# Nanobody design against a PIN domain-containing protein

The site on this PIN domain-containing protein, from the Bacteroidota/Chlorobiota group, is mostly helical and mixes nonpolar side chains with arginines and carboxylates. A binder has to cover the nonpolar surface while compensating any polar group it removes from water. All structures and outcomes here are computational predictions, and none comes from an assay.

Target sequence: MTVLLDTNVLIDAAVVSRSYHGTAVRLIAAAERDTIDGLVAPTSIATCWYVAHEREDTDPRPLFDLLADVMRLAPMGRSPLRKALQNPGTDDFEDSYLAAAGTSASASAIATRNESDFVSTTLTPYHPLDLVEMLDE

Starting nanobody: QLQLVESGGGLVQAGGSMRLSCAASGTISNIIMGWHRQAPGKQRELVAKILGRLAYYDDSVKGRFTISRDNTKNTVYLQMNSLKVEDTAVYYCAAEGPPGNEPAYWGQGTQVTVSS

Backbone model:
Amino acid sequence: MTVLLDTNVLIDAAVVSRSYHGTAVRLIAAAERDTIDGLVAPTSIATCWYVAHEREDTDPRPLFDLLADVMRLAPMGRSPLRKALQNPGTDDFEDSYLAAAGTSASASAIATRNESDFVSTTLTPYHPLDLVEMLDE
Amino acid sequence: QLQLVESGGGLVQAGGSMRLSCAASGTISNIIMGWHRQAPGKQRELVAKILGRLAYYDDSVKGRFTISRDNTKNTVYLQMNSLKVEDTAVYYCAAEGPPGNEPAYWGQGTQVTVSS
Repeated sequence: MTVLLDTNVLIDAAVVSRSYHGTAVRLIAAAERDTIDGLVAPTSIATCWYVAHEREDTDPRPLFDLLADVMRLAPMGRSPLRKALQNPGTDDFEDSYLAAAGTSASASAIATRNESDFVSTTLTPYHPLDLVEMLDE
Repeated sequence: QLQLVESGGGLVQAGGSMRLSCAASGTISNIIMGWHRQAPGKQRELVAKILGRLAYYDDSVKGRFTISRDNTKNTVYLQMNSLKVEDTAVYYCAAEGPPGNEPAYWGQGTQVTVSS
């Protein structure tokens, strides 16, 4: 299963004080084990840097080094941009572009704490808790 | 039930080093493992935790302590360098269960005493 990780899942993994930190780390570990084909967007990495480093005083570079080894990066090129413009799927353009990039990289699912934001996309949304429970079976 | 057994504690002078070990009775590769400590009269506090290659540290120990794991031996380590008197505590190994950031299994603890 190819799973796109939402931006907030990356931030959760980077910042130990976040309520879903453990769950987010377990999803990344599942990608490391090849239990899922894990996918992240370049824009999510950039936002994670800003939130973790600038707002939470946390160095996310160890996380990014791991992501570079165990995750695929969703290309955010012209084709997914045009798809997001023509059929957004969400109220937030950044999320629409993210979803279109994930789809073009063969994602069928998105791990997100905001499932309702993605119900009109081609990605099946899973809350991180539910996804971890499915994978622990 | 996952069983955790700590070893390696004892007496050490300030500025010294010590390595704690935690042997688990089963596979730890998919489990968030950690070290917590409890000083006399204080609450138990997180020191460090690890899953896969990701490690997280309390600010009071960053740069001095290193958590690591050997999945083939089901063992977690805490290398403690530049020890201070305030590091004196009982150190507990912990394993976190799904879904979150809370330990589900604890070891019995090992005393670390740092003398001036």

Numbering is sequential along each chain, with no antibody scheme, and residues are the binder's unless marked as the target's. Each design is built from and compared with the incumbent, the best so far, and its substitutions carry forward only if it takes that place.

1. I32D/K49Y/Y56W alters CDR1 and CDR2. I32 rests on target G22 and R26, and K49 on target V16, while Y56 covers target V16, H21 and V25 and hydrogen-bonds to the target A13 backbone. The predicted verdict is an impaired binder. No reliable pose emerges, so the cause is unresolved.

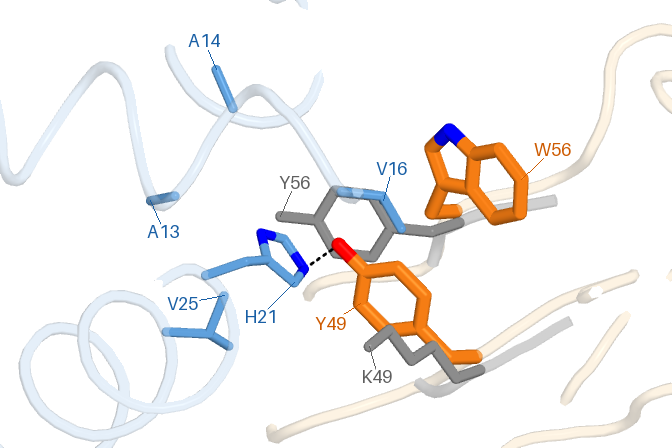
Y56W and K49Y near target A13, V16, H21 and V25, with old side chains gray, new ones orange and target residues blue. These views use one predicted model apiece and draw its polar contacts as dashes; some don't hold up in repeat predictions, and the text doesn't count them.

2. R53M replaces a CDR2 arginine that forms salt bridges with target E32 and D69 and leans on target L66. The substitution is predicted to hinder binding. The methionine cannot be placed with confidence, but losing a positive charge among carboxylates is the likely cost.

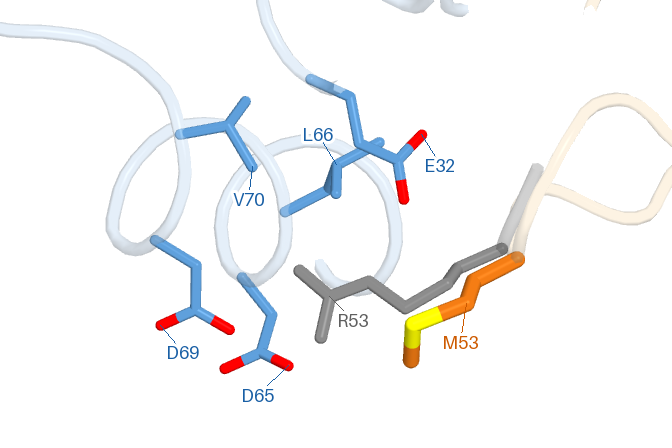
R53M, overlaid on the earlier pose, near target E32, D65, L66 and D69.

3. Y56F removes the hydroxyl that bonds to the target A13 backbone. Computed binding is greatly improved, and this design becomes the incumbent. The ring still covers target V16, H21 and V25, and R53 gains packing against target E32. Burying the hydroxyl may cost more than its hydrogen bond repays.

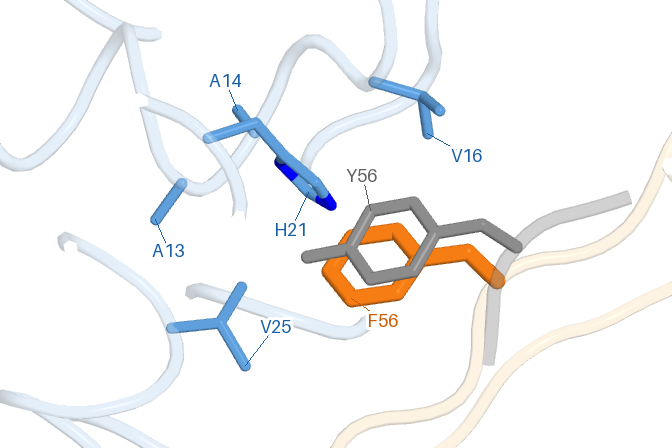
Y56F near target A13, V16, H21 and V25.

4. K49L/P99F/N101S reaches into CDR3. K49 grazes target V16 and H21; P99 meets target L129 and bonds through its backbone to target T23; N101 bonds to the backbone of target R18 and G22. The predicted verdict is a severely impaired binder. Without a dependable pose, no single substitution can be blamed.

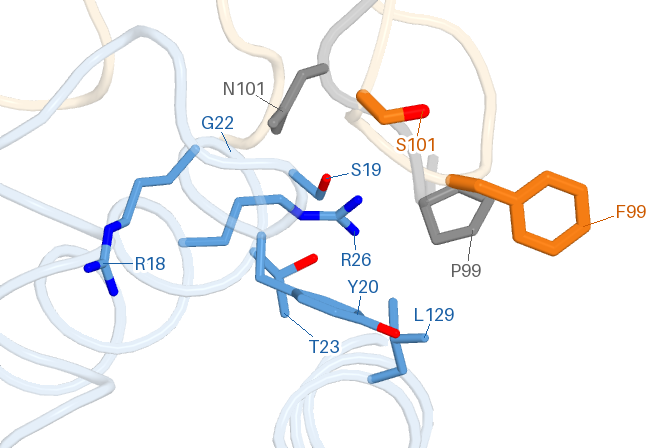
N101S and P99F, overlaid on the earlier pose, near target R18, G22, T23 and L129.

5. G52S/G97P replaces G52, which skims target E32, and G97, which has no lasting contact. The pair is predicted to help binding and joins the incumbent. S52 hydrogen-bonds to target E32 and the P97 backbone to target R26, which P98 now touches. P99 shifts from target T23 and L129 to target E133. The new bonds and stiffer loops may both contribute.

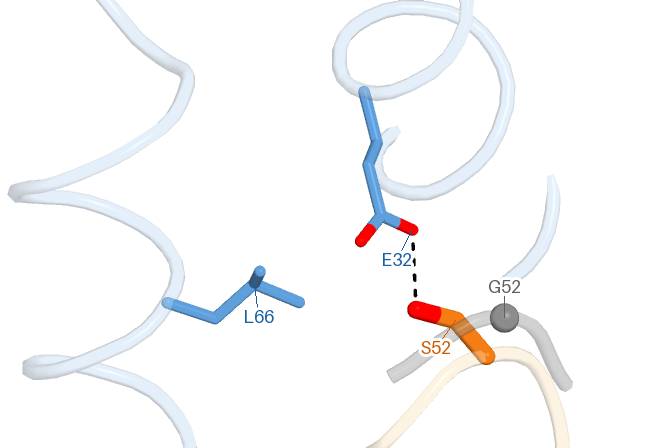
G52S near target E32 and L66.

6. S52T/P98W/N101T changes residues that respectively bond to target E32, lie against target R26 and bond to target T23. Computed binding is much weaker than the incumbent's. The pose is uncertain, so contacts offer no explanation.

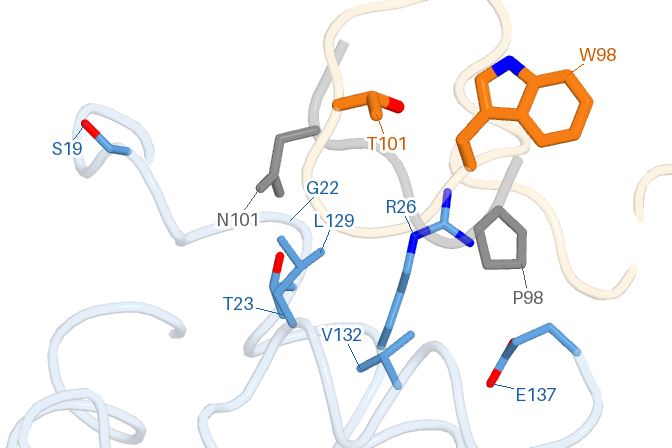
N101T and P98W near target S19, T23, R26 and V132.

7. I32L/A55T/G100Y alters I32, on target G22 and R26; A55, which has no steady partner; and G100, whose backbone bonds to target R26. The predicted verdict is a strongly impaired binder. L32 only brushes target G22, and T55 stays free. Y100 covers target G22, T23 and V132 and bonds to target R26, but E96, P97 and P98 lose contacts with that arginine, which may outweigh the gains.

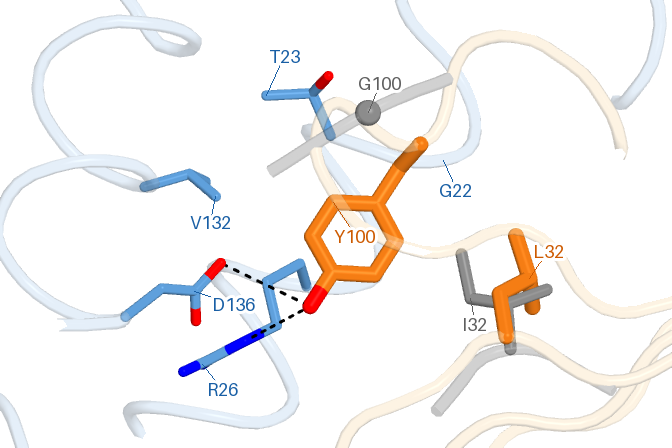
G100Y and I32L near target G22, T23, R26 and V132.

8. R53Y/F56T/P98N replaces the arginine paired with target D69, the ring on target V16, H21 and V25, and the proline on target R26. The set is predicted to hinder binding greatly. No clear pose results; lost charge and lost nonpolar surface are both plausible causes.

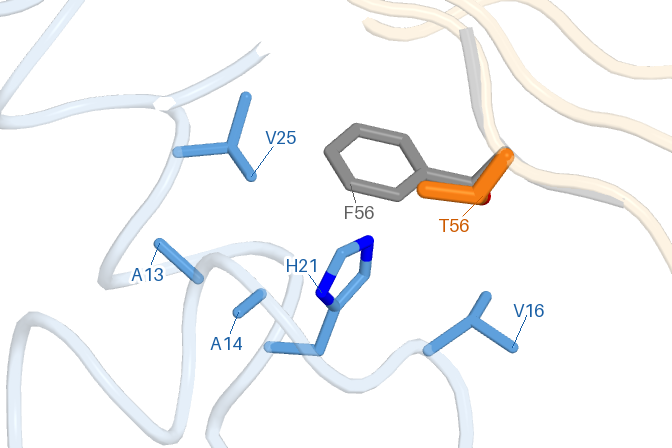
F56T, overlaid on the earlier pose, near target V16, H21 and V25.

9. S29Y/K49S/P97W alters S29, which has no stable contact; K49, on target V16 and H21; and P97, backbone-bonded to target R26. Computed binding falls far below the incumbent's. Y29 and S49 find no steady partner, and W97 just reaches target G22. E96 and P98 also lose contacts with target R26, suggesting a displaced CDR3.

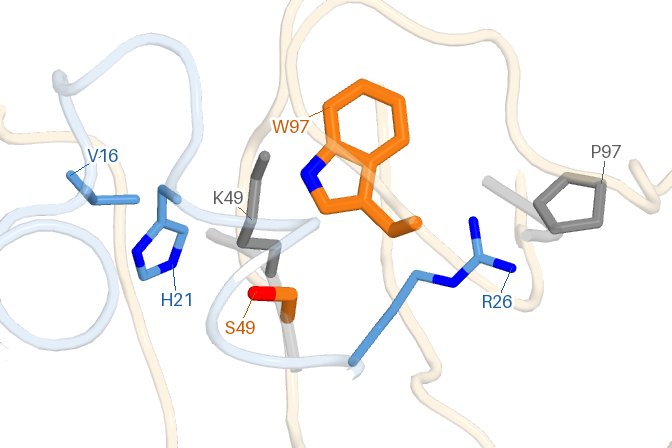
K49S and P97W near target V16, H21 and R26.

10. G100Y alone replaces the glycine whose backbone bonds to target R26. The predicted verdict is a severely impaired binder. The tyrosine repeats its contacts from design 7, while target R26 loses its packing with I32 and its bonds to the E96 and P97 backbones. This substitution suffices for a large loss, probably because the ring disturbs the loop's fit around the arginine.

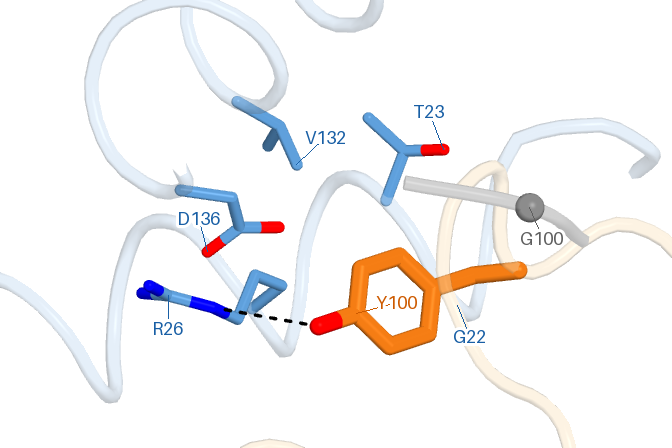
G100Y near target G22, T23, R26 and V132.

11. N30S/I32L/P97Q alters N30, hydrogen-bonded to target R33; I32, on target G22 and R26; and P97, backbone-bonded to target R26. The set is predicted to help binding and enters the incumbent. S30 rests on target R33, L32 meets target G22, and Q97 grazes target R26. These thinner contacts do not explain the gain. It may arise elsewhere, as R53 adds a salt bridge and hydrogen bond to target D65 and P98 reaches target V132.

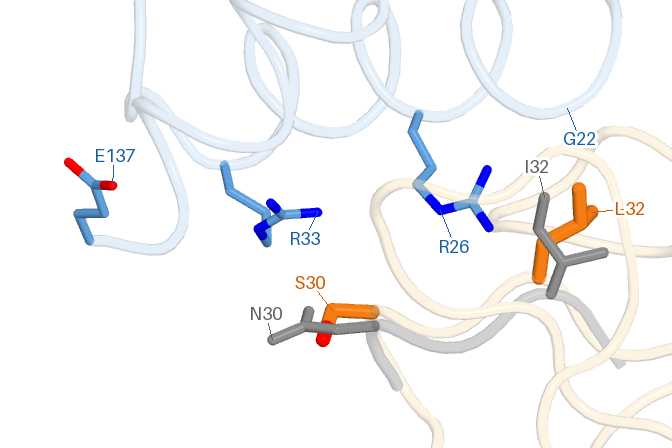
I32L and N30S near target G22, R26 and R33.

12. L54F enlarges a CDR2 leucine seated on target L63 and L66. Computed binding is sharply weakened relative to the incumbent. F54 touches target V25, I28, A29 and L66, while R53 trades target D65 for target E32. The bulkier ring probably shifts CDR2 out of its favored position.

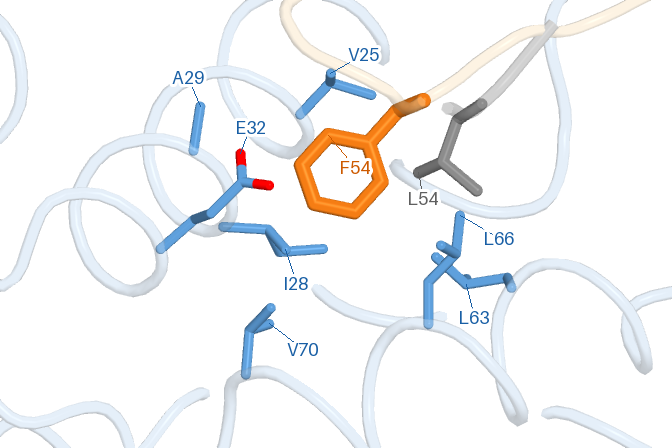
L54F near target V25, I28, A29, L63 and L66.

13. F56Y returns a hydroxyl to the ring covering target V16, H21 and V25. The predicted verdict is a greatly impaired binder. The packing persists and the bond to the target A13 backbone reappears. This mirrors design 3 and supports the inference that the hydroxyl is costly to bury.

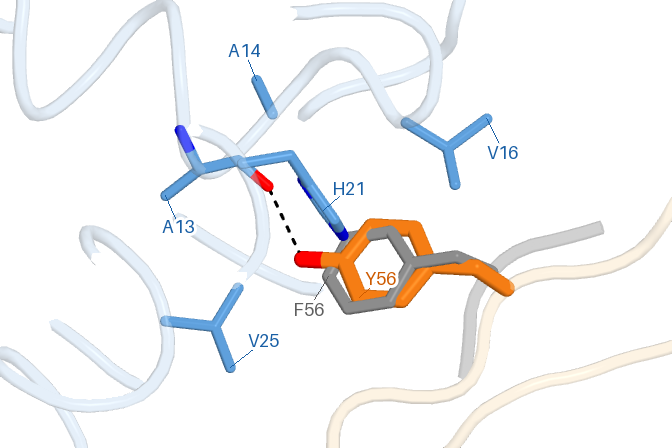
F56Y near target A13, V16, H21 and V25.

14. S52G/E96D removes the serine bonded to target E32 and shortens the glutamate that holds target R26 by a salt bridge and a backbone hydrogen bond. The pair is predicted to hinder binding severely. Both new residues scarcely reach their partners, and R53 releases target D65. Lost reach is a likely cause, though neither substitution is tested alone.

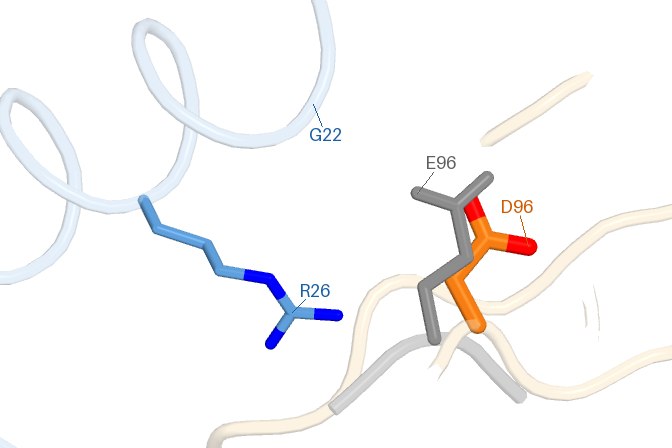
E96D near target G22 and R26.

15. S30T/L32Q/L51Y alters S30, on target R33; L32, on target G22; and L51, on target V25, R26 and A29. Computed binding is far weaker than the incumbent's. T30 keeps its contact and Q32 bonds to target H21, but Y51 loses target R26 and F56 loses target V25. Disturbed nonpolar packing may be responsible.

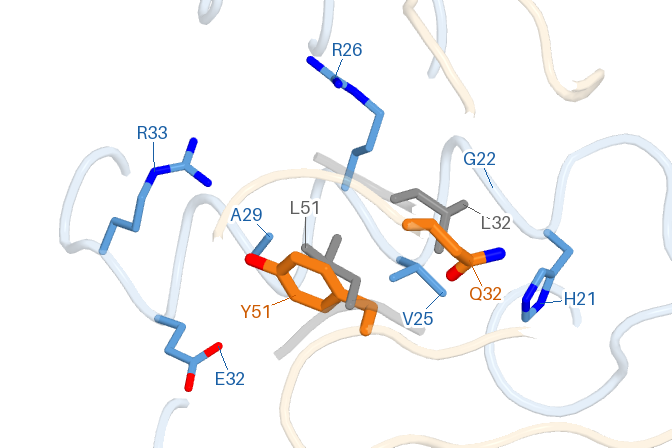
L51Y and L32Q near target H21, V25, R26 and A29.

16. R53W/N101M replaces the arginine bridging target D65 and D69 and the asparagine bonded to target T23 and the target S19 backbone. The predicted verdict is a heavily impaired binder. No trustworthy pose is found, but these largely nonpolar side chains probably cannot replace the polar links.

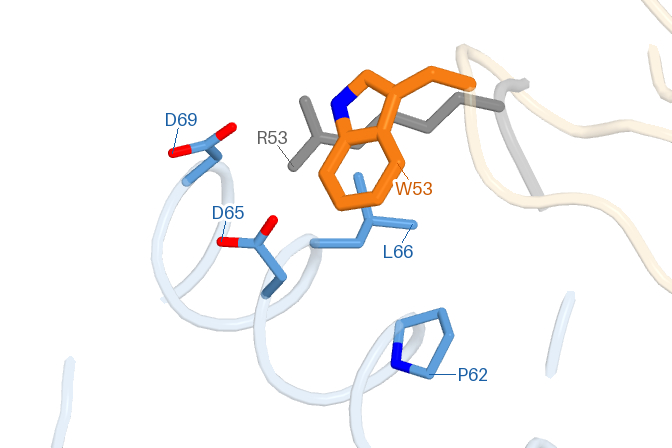
R53W near target P62, D65, L66 and D69.

17. P98Q replaces a proline lying against target R26, V132 and D136. It is predicted to hinder binding greatly. The Q97 and Q98 backbones bond to target R26, but G100 loses its bond there and N101 its bond to target T23. Proline probably supplies both packing and loop shape.

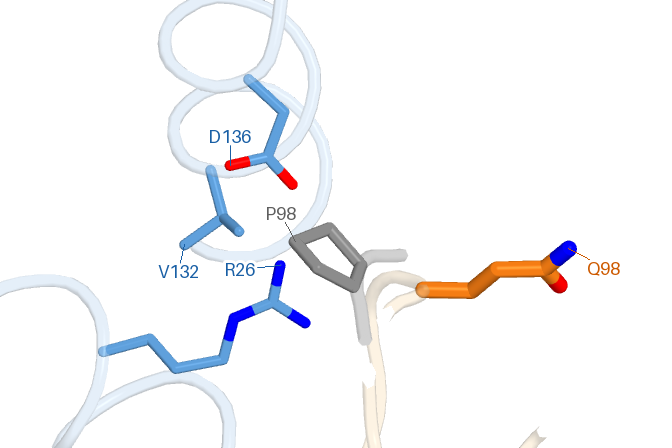
P98Q near target R26, V132 and D136.

Design 11 is the overall best, carrying N30S/I32L/G52S/Y56F/G97Q relative to the start. It is predicted to bind far better than the starting nanobody, with moderate confidence in the modelled interface.

Final nanobody: QLQLVESGGGLVQAGGSMRLSCAASGTISSILMGWHRQAPGKQRELVAKILSRLAFYDDSVKGRFTISRDNTKNTVYLQMNSLKVEDTAVYYCAAEQPPGNEPAYWGQGTQVTVSS

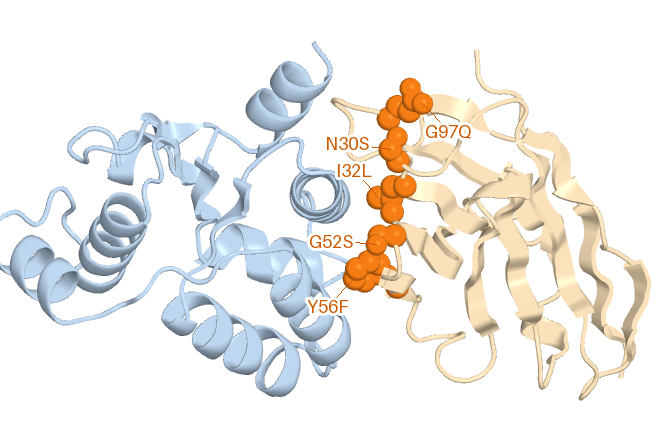
The final complex, with the target pale blue, the binder pale orange and side chains that differ from the start as orange spheres.

The predictions favor an interface carried by CDR2 and CDR3. In CDR2, they favor phenylalanine at 56 over target V16, H21 and V25, with leucines at 51 and 54 against the target helices. Beside these sit a small hydrogen-bond donor, S52, for target E32 and a cation, R53, for target D65 and D69. In CDR3, they favor surrounding target R26 with the long carboxylate of E96, the rigid ring of P98 and the bare backbone of G100, while the N101 amide engages target S19 and T23. Positions 30, 32 and 97 allow some variation.

Single substitutions argue against a hydroxyl on ring 56, aromatic bulk at 54 or 100, and loss of the charge at 53 or the proline at 98. The preferences at 51, 52, 96 and 101 rest on combined substitutions and are less certain. Added contacts tend to be disfavored when they displace those already made with target R26 or D65.